Designing a minibinder against a bacterial SIS domain-containing protein

The target is a bacterial SIS domain-containing protein: MIEVPGQAIDYGVAALRHARSMDDTVVFAGNGGSASTASHFAADLAKNTTHPVQGRFRTVCLSDNIALFSAWSNDEGYENGFLEGVKTHLRPIDVFVAISGSGNSENILRAARFARDIGCTVIGLTGFDGGKLLSIASINLTVPAATIEEAEDGHLILNHAFCTAIRHLDQAGVPA

The starting binder is: MREFESAEEYAEFLKEEYGFSDEEVEAVIDALRRRSEEERERGEEPEGRPRFDKDGNLIPNAV

Predicted starting complex, target first:
């Protein structure tokens, strides 16, 4: 099964709740509109899912640190800007959330490959046909979309669905 | 998807692909071994990343 509806959402929610329970970091990246989505998701995950027993998410959005991203992109090439960021912020077993409407953005692909190769869970948010990211990510959330705008809208809906689902499971006492 | 048959093969991949030092490779493998043990204790079997069995050996097809 490559295309994933509700089951991929369930896997993503489970992966995130597991990461929180293990004190793992969740690192986000995206370009353009997906940079905004990455920032928003990181903020919502950190703020809107706090729980007295389950704890808090540790989040870092690479797209937020424009100084770091632009310095690496300028010095090592745009395709390596997020790769160098994950080398700094991502430890083995952490989670990388890669957001790319096309699924073919080279700076996202290089970071995602590194994350996978050092043992991180890679959650890919894509549109259209999911692109090359499909074969890299452990969990693929491909929004069927006719336009990039629809893909980006779908990614925001997924962000909210994840946070809502996490809060629901936490309230129900479901173990992480 | 790259498959590794042993921790030794995985270690060499990390060194050649990413320039990791021996110390960096050991840290990665140690973290993964520790996480694999924690997951076994919780009854969990996450997929899509390298995993290690109770004897510390890489589980084939984990990547």
């Amino acid at each position: 099964m490559i295309e994933v509806p509700g089951q991929a959402i369930d896997y993503g929610v489970a992966a995130l709740r597991h990461a929180r329970s293990m004190d793992d970091t969740v690192v986000f990246a995206g370009n353009g509109g997906s940079a905004s989505t990455a920032s928003h998701f990181a903020a919502d995950l950190a703020k809107n899912t706090t729980h007295p027993v389950q704890g808090r998410f540790r989040t870092v959005c690479l797209s937020d640190n424009i100084a770091l991203f632009s310095a690496w992109s300028n010095d090592e090439g745009y395709e390596n800007g997020f790769l160098e960021g994950v080398k700094t912020h991502l430890r083995p077993i952490d989670v990388f959330v890669a957001i790319s409407g096309s699924g073919n953005s080279e700076n996202i692909l290089r970071a995602a490959r590194f994350a996978r190769d050092i043992g991180c869970t890679v959650i890919g948010l894509t549109g259209f046909d999911g692109g090359k990211l499909l074969s890299i990510a452990s969990i693929n959330l491909t929004v069927p979309a006719a336009t990039i705008e629809e893909a980006e809208d779908g990614h925001l809906i997924l962000n909210h669905a994840f946070c809502t689902a996490i809060r629901h499971l936490d309230q129900a006492g479901v173990p992480a | 998807m790259r498959e590794f048959e042993s921790a030794e093969e995985y270690a060499e991949f990390l060194k050649e692909e990413y320039g990791f030092s021996d110390e960096e490779v050991e840290a990665v493998i140690d973290a993964l071994r520790r996480r694999s043990e924690e997951e076994r204790e919780r009854g969990e079997e996450p997929e899509g990343r390298p995993r290690f069995d109770k004897d510390g050996n890489l589980i084939p097809n984990a990547v």

All structures and outcomes here are computed rather than measured, and real binding may differ.

1. Tyr18→Phe/Phe20→Tyr/Arg35→Asn/Glu44→Ala in the binder: good idea or bad idea? Bad idea; predicted binding drops sharply, and the starting design remains the current lead. The edits remove the groups that hydrogen-bond to target Asp117 and His18 and form a salt bridge with target Asp24, while adding a hydroxyl beside the target's nonpolar Phe114 and Ile118. The variant cannot be placed reliably, so its new contacts are unknown.

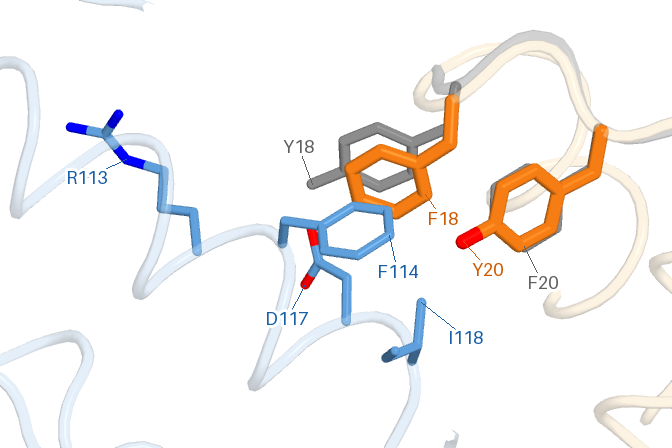
Tyr18→Phe/Phe20→Tyr is laid onto the earlier pose, with old side chains gray, new ones orange, and target Arg113, Phe114, Asp117 and Ile118 blue. Each close-up shows one of several predicted models, with close polar atoms joined by dashes; only those that persist from model to model count as bonds in the text.

2. Does Phe20→Tyr/Glu38→Phe gain or lose affinity compared with the current lead? It loses predicted affinity and is set aside. Binder Phe38 keeps the glutamate's contact with target Met22 and adds His18, but binder Tyr20 only grazes target Phe114 and Ile118, where phenylalanine sits snugly. A hydroxyl may suit that greasy patch poorly, though binder Arg35 also shifts its contacts and Ala31 leaves target Pro92.

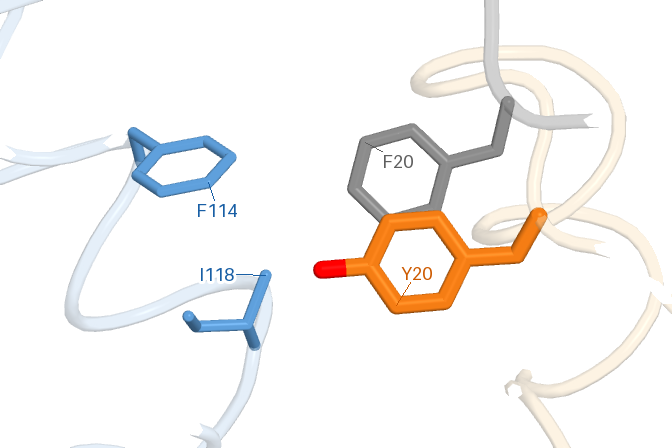
Phe20→Tyr is shown beside target Phe114 and Ile118.

3. Does Arg35→Val/Glu47→Tyr outperform the current lead at binding? No, it is predicted to underperform. Binder Arg35 lies against target Met22 and Ile93 and pairs its charge with Asp24; the short, neutral valine keeps only Ile93. Binder Tyr47 trades a faint touch on target Ser138 for contact with Tyr11, apparently too little to compensate.

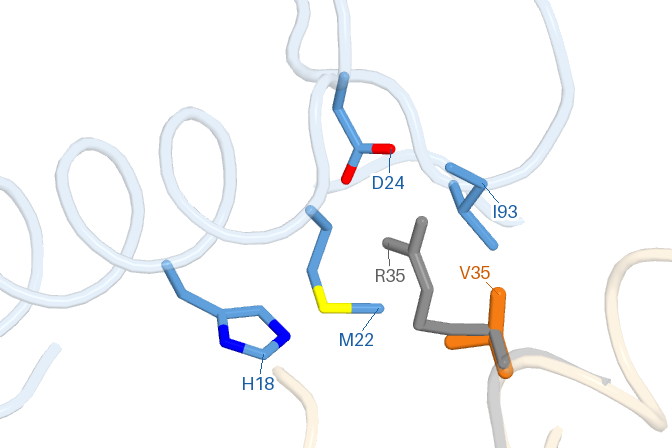
Arg35→Val is shown with target His18, Met22, Asp24 and Ile93.

4. Is Phe13→Gly/Leu32→Arg/Arg35→Lys/Arg49→Asp a good idea or a bad one? A bad one; modelled binding falls steeply, and no dependable arrangement emerges. In the current lead, binder Phe13 rests on target Asp117, while binder Leu32 and Arg49 cover target Gly119. Deleting the ring, putting a charge in place of leucine or reversing the charge at 49 could each hurt, and lysine may not reproduce the reach of binder Arg35.

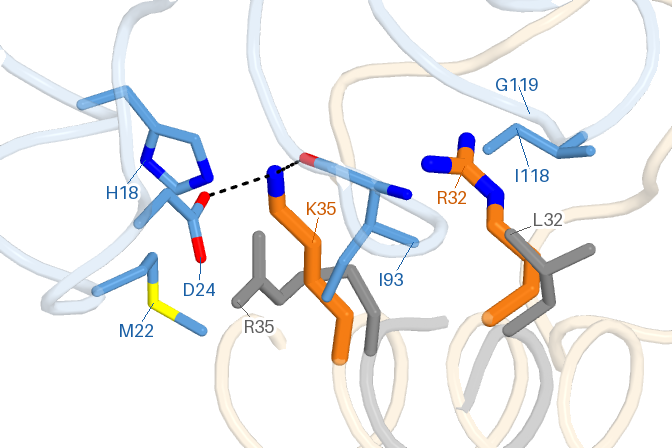
Arg35→Lys/Leu32→Arg is shown with target His18, Met22, Asp24, Ile93, Ile118 and Gly119.

5. Is affinity gained or lost with Leu14→Lys/Pro50→Tyr? Much is lost, by the prediction. Binder Leu14 only brushes target Asp117 and Ile118, and binder Pro50 sits against target Gly119. The variant's position is too uncertain to read contacts from, but lysine may unsettle the binder's first helix, or tyrosine may be too bulky for its place in the loop.

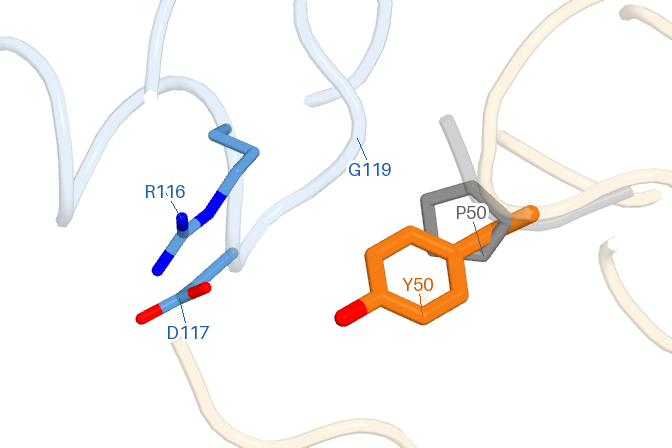
Pro50→Tyr is laid onto the earlier pose near target Arg116, Asp117 and Gly119.

6. Does Arg35→Val/Arg49→Leu beat the current lead? No, it is expected to bind less well. Binder Val35 again gives up target Met22 and Asp24. Binder Arg49 hydrogen-bonds to the backbone of target Ile93 and leans on Gly119, whereas leucine, with no side-chain donor, merely skims target Arg116 and Gly119. Nonpolar side chains seem poor substitutes for these arginines, although their separate costs are unknown.

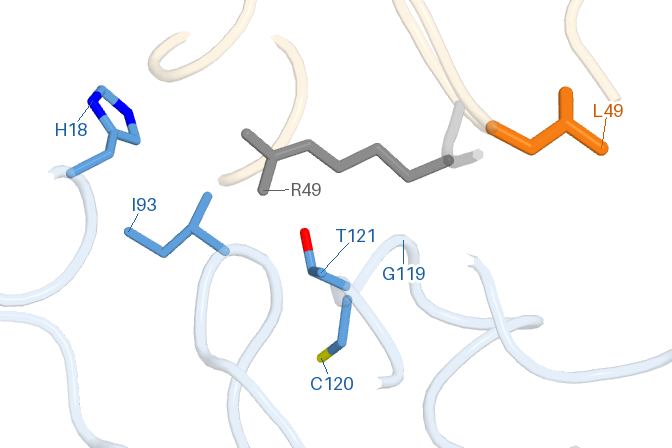
Arg49→Leu is shown with target His18, Ile93, Gly119, Cys120 and Thr121.

7. Tyr18→Phe/Glu38→Asn: good or bad for binding? Bad; computed binding drops a long way, leaving no trustworthy picture of the complex. Binder Tyr18 lies against target Phe114 and Asp117 and hydrogen-bonds to the latter, which phenylalanine's ring cannot do. That hydroxyl may be an anchor, but shortening binder Glu38 could also cost its contact with target Met22.

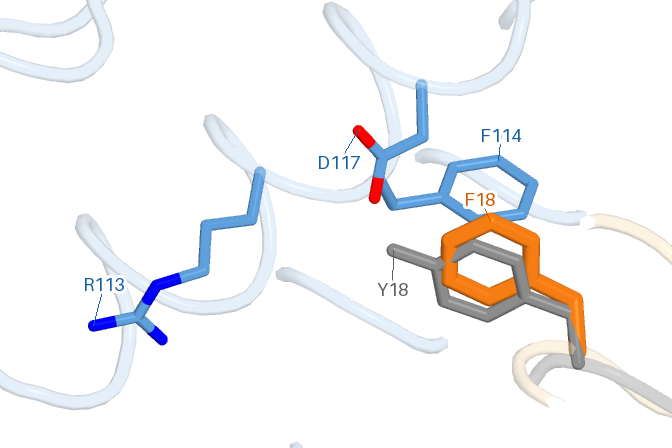
Tyr18→Phe is laid onto the earlier pose beside target Arg113, Phe114 and Asp117.

8. Does Phe13→Arg/Glu38→Asp gain or lose affinity? It loses affinity in the prediction. Binder Arg13 replaces the ring's contact on target Asp117 with a salt bridge, while binder Asp38, a carbon shorter than glutamate, no longer holds target Met22. Charges must shed water to pair up, so the new bridge may not repay the lost packing.

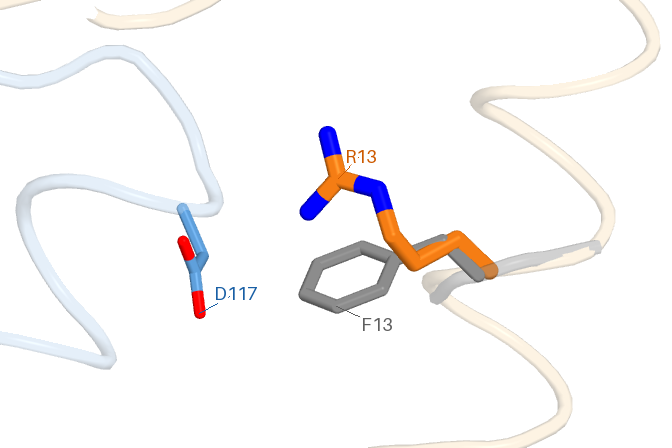
Phe13→Arg is shown beside target Asp117.

9. Does Glu38→Leu/Glu39→Ser/Arg42→Asn/Arg49→Tyr outperform the current lead? No, its modelled binding is weaker. Binder Leu38 still meets target Met22, and binder Tyr49 still meets target Gly119, though without the hydrogen bond to Ile93. Binder Ser39 and Asn42 let go of the target, forfeiting hydrogen bonds to its His18, Ser21 and Ala176 backbone. This end of the second helix seems to need long side chains to span the gap.

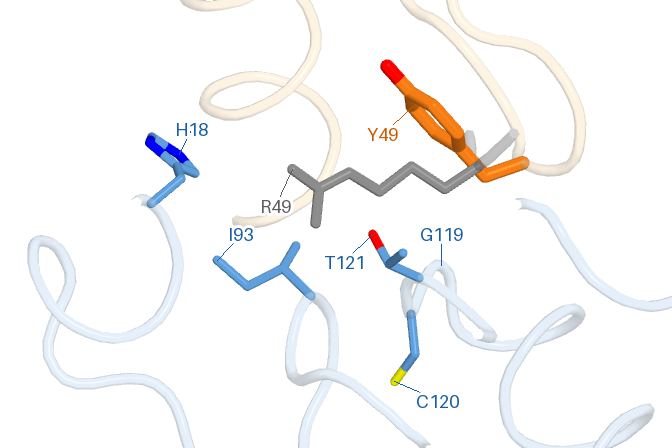
Arg49→Tyr is shown with target His18, Ile93, Gly119, Cys120 and Thr121.

10. What about Leu32→Glu/Glu39→Lys, good idea or bad? Bad; predicted binding falls heavily, and the binder finds no convincing position. A carboxylate replaces the leucine over target Gly119, which offers no counter-charge, and lysine replaces the glutamate that hydrogen-bonds to target His18. Either mismatch could be responsible.

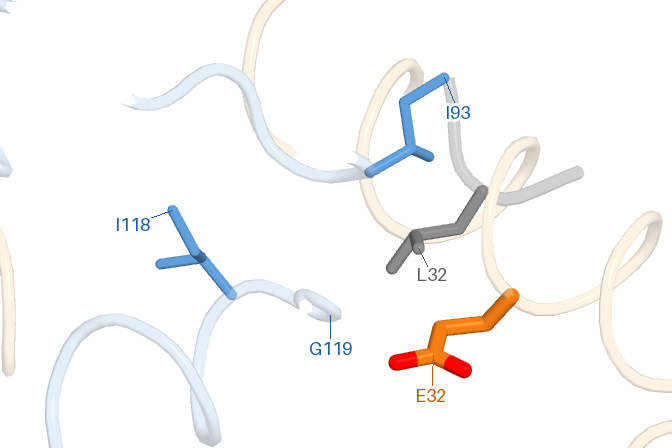
Leu32→Glu is shown with target Ile93, Ile118 and Gly119.

11. Does affinity rise or fall with Leu32→Met/Glu38→Gly? It is predicted to fall a great deal. Methionine preserves leucine's contact with target Gly119, but glycine has no side chain to offer target Met22. Binder Arg35 also loses target Met22 and Asp24, and binder Ala31 loses target Pro92. Glycine tends to loosen helices, which might explain losses spreading along this one.

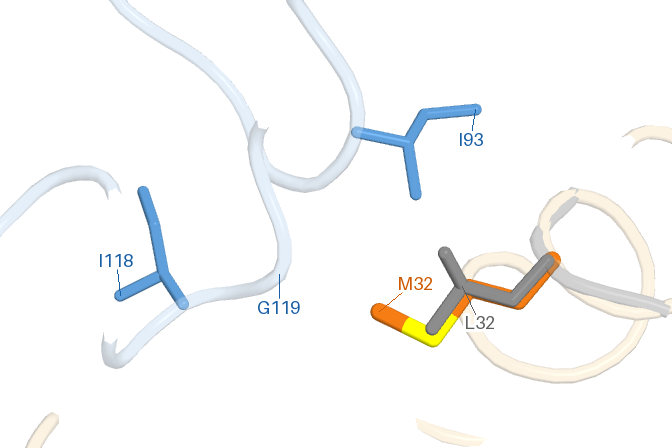
Leu32→Met is shown near target Ile93, Ile118 and Gly119, with the old binder laid onto the new pose.

12. Can Met1→Phe/Arg35→Leu outperform the current lead? No, it is expected to underperform by a wide margin. Binder Phe1 firms up a glancing contact with target Arg116, but binder Leu35, like valine, keeps target Ile93 while losing Met22 and Asp24. Binder Ala31 and Arg42 also slip from target Pro92 and Ala176, respectively. The missing salt bridge is again a plausible contributor.

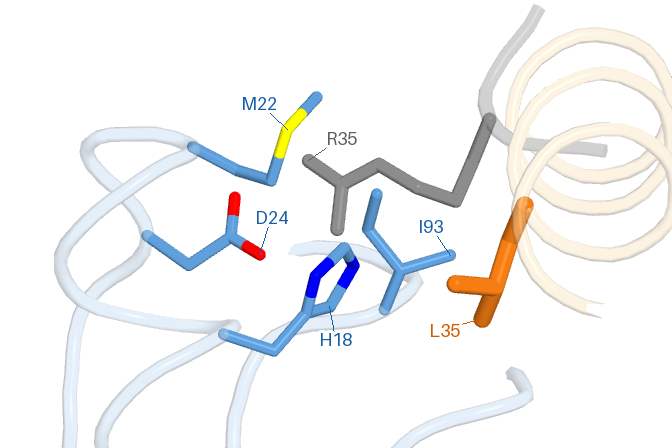
Arg35→Leu is shown with target His18, Met22, Asp24 and Ile93.

13. Ala31→Ile/Glu47→Ile: good idea or bad idea? Good idea; predicted affinity rises, and this design becomes the current lead. Binder Ile31 extends alanine's contact with target Pro92 to Ile93. Where glutamate hardly engages, binder Ile47 nestles against target Tyr11 and Ile139 and makes a backbone hydrogen bond to Thr121. Binder Glu39 also settles against target His18. The added nonpolar contact probably outweighs the bond lost between binder Arg42 and target Ala176, though neither edit can be credited alone.

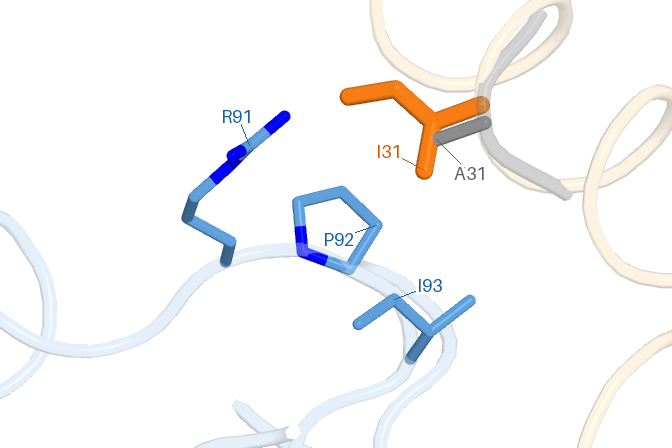
Ala31→Ile is shown with target Arg91, Pro92 and Ile93.

14. Does Pro50→Ile/Val63→Pro gain or lose affinity compared with the current lead? It gains computed affinity, and both edits are carried forward. Binder Ile50 touches target Gly119 more lightly than proline does, and position 63 has no lasting contact before or after. Binder Ile47 loses its bond to target Thr121, and binder Arg49 its packing against target Ile93. The contacts do not explain this gain.

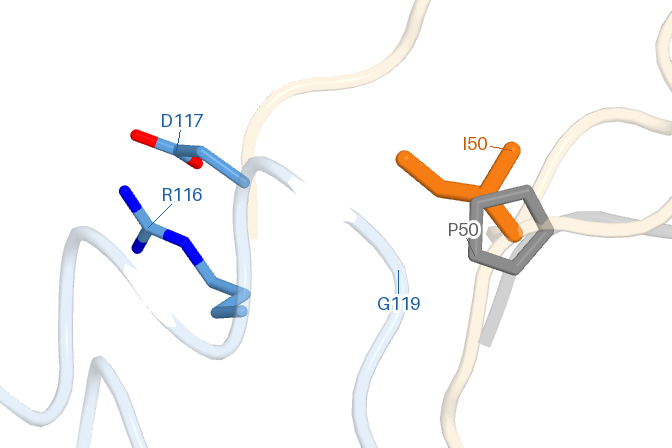
Pro50→Ile is shown with target Arg116, Asp117 and Gly119.

15. Does Arg34→Glu/Arg51→Leu/Ile59→Tyr/Pro60→Val outperform the current lead? Yes, it is predicted to bind better and takes over. None of these positions steadily contacts the target, before or after. Elsewhere, binder Tyr10 gains a hydrogen bond to the backbone of target Ile118, and binder Ile47 and Arg49 recover target Thr121 and Ile93, while hydrogen bonds to target Ser21 and His18 are lost from binder Arg42 and Glu44. The benefit is presumably indirect, perhaps through the binder's own fold.

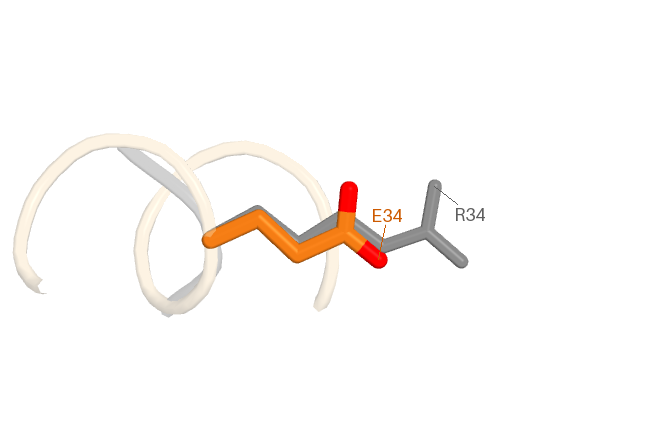
Arg34→Glu is shown with no target residue close enough to draw.

16. Is Phe13→Leu/Glu39→Ala good or bad for binding? Bad; expected binding drops sharply, so the current lead stays. Leucine maintains phenylalanine's contact with target Asp117, but alanine loses both the hydrogen bond and the packing with target His18. Binder Glu44 also leaves that histidine, and binder Glu38 leaves target Met22, suggesting that Glu39 helps seat this whole region.

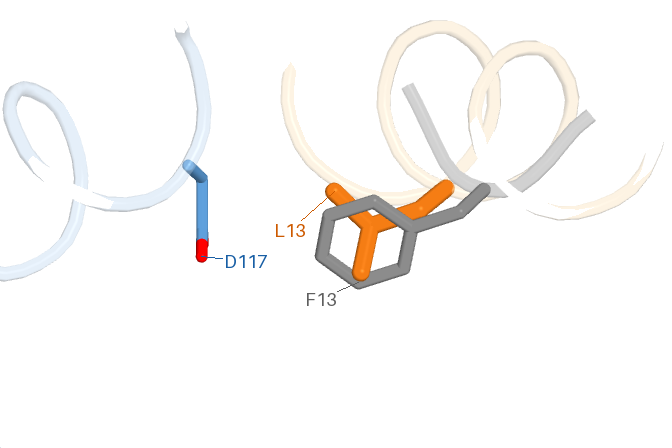
Phe13→Leu is shown beside target Asp117.

17. Does Leu14→Met/Leu32→Pro/Glu38→Asp/Arg49→Gln gain or lose affinity? It loses a great deal of predicted affinity and is dropped, with no credible placement on the target. In the current lead, binder Leu32 covers target Pro92 and Gly119, Glu38 meets target Met22, Arg49 lies along target Ile93 and Cys120, and Leu14 just reaches target Asp117. Proline may distort the second helix, and the shorter residues at 38 and 49 may miss their partners.

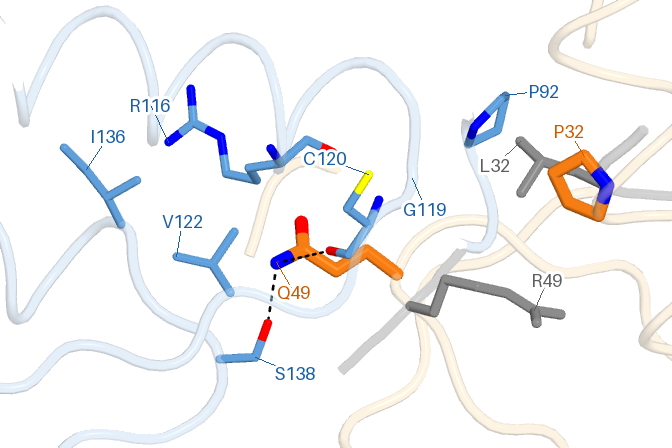
Arg49→Gln/Leu32→Pro is shown with target Pro92, Arg116, Gly119, Cys120, Val122, Ile136 and Ser138.

The best overall is design 15, predicted to bind far better than the start. It carries Ala31→Ile/Arg34→Glu/Glu47→Ile/Pro50→Ile/Arg51→Leu/Ile59→Tyr/Pro60→Val/Val63→Pro, and its sequence is: MREFESAEEYAEFLKEEYGFSDEEVEAVIDILRERSEEERERGEEPIGRILFDKDGNLYVNAP

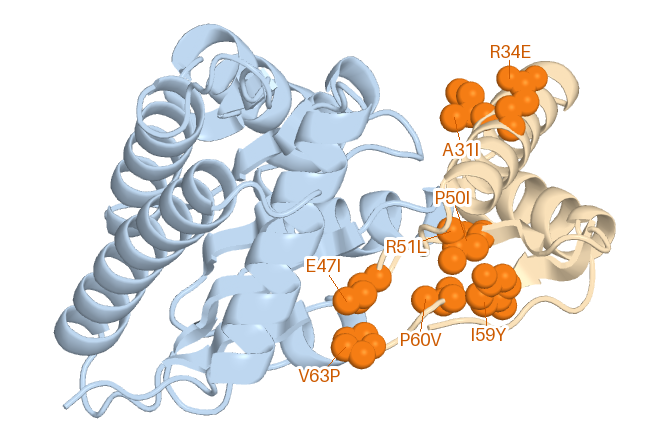
The whole final complex is shown with the target pale blue, the binder pale orange, and side chains that differ from the start as orange spheres.

So what does this target want from a binder? Around target Phe114, Asp117 and Ile118, the predictions favor aromatic binder residues: hydrogen-bonding tyrosines at 10 and 18, and phenylalanines at 13 and 20. Over target Pro92, Ile93 and Gly119, they favor branched nonpolar side chains, supplied by binder Val28, Ile31 and Leu32. Toward target His18, Met22 and Asp24, they favor long, charged ones: binder Arg35 for the salt bridge, Glu38 against the methionine and Glu39 at the histidine.

They also favor a closely fitted binder loop. In the final model, its Ile47 meets target Tyr11 and Ile139, its Arg49 lies along target Ile93 and Cys120, and its backbone at 47, 48 and 50 hydrogen-bonds to target Thr121, Ser138 and Gly119.

The predictions disfavor replacing binder Leu32, Arg35 or Arg49, removing the hydroxyl of Tyr18, and shortening Glu38 or Glu39. Because every design combines several edits, these preferences are inferred from recurring patterns rather than isolated tests.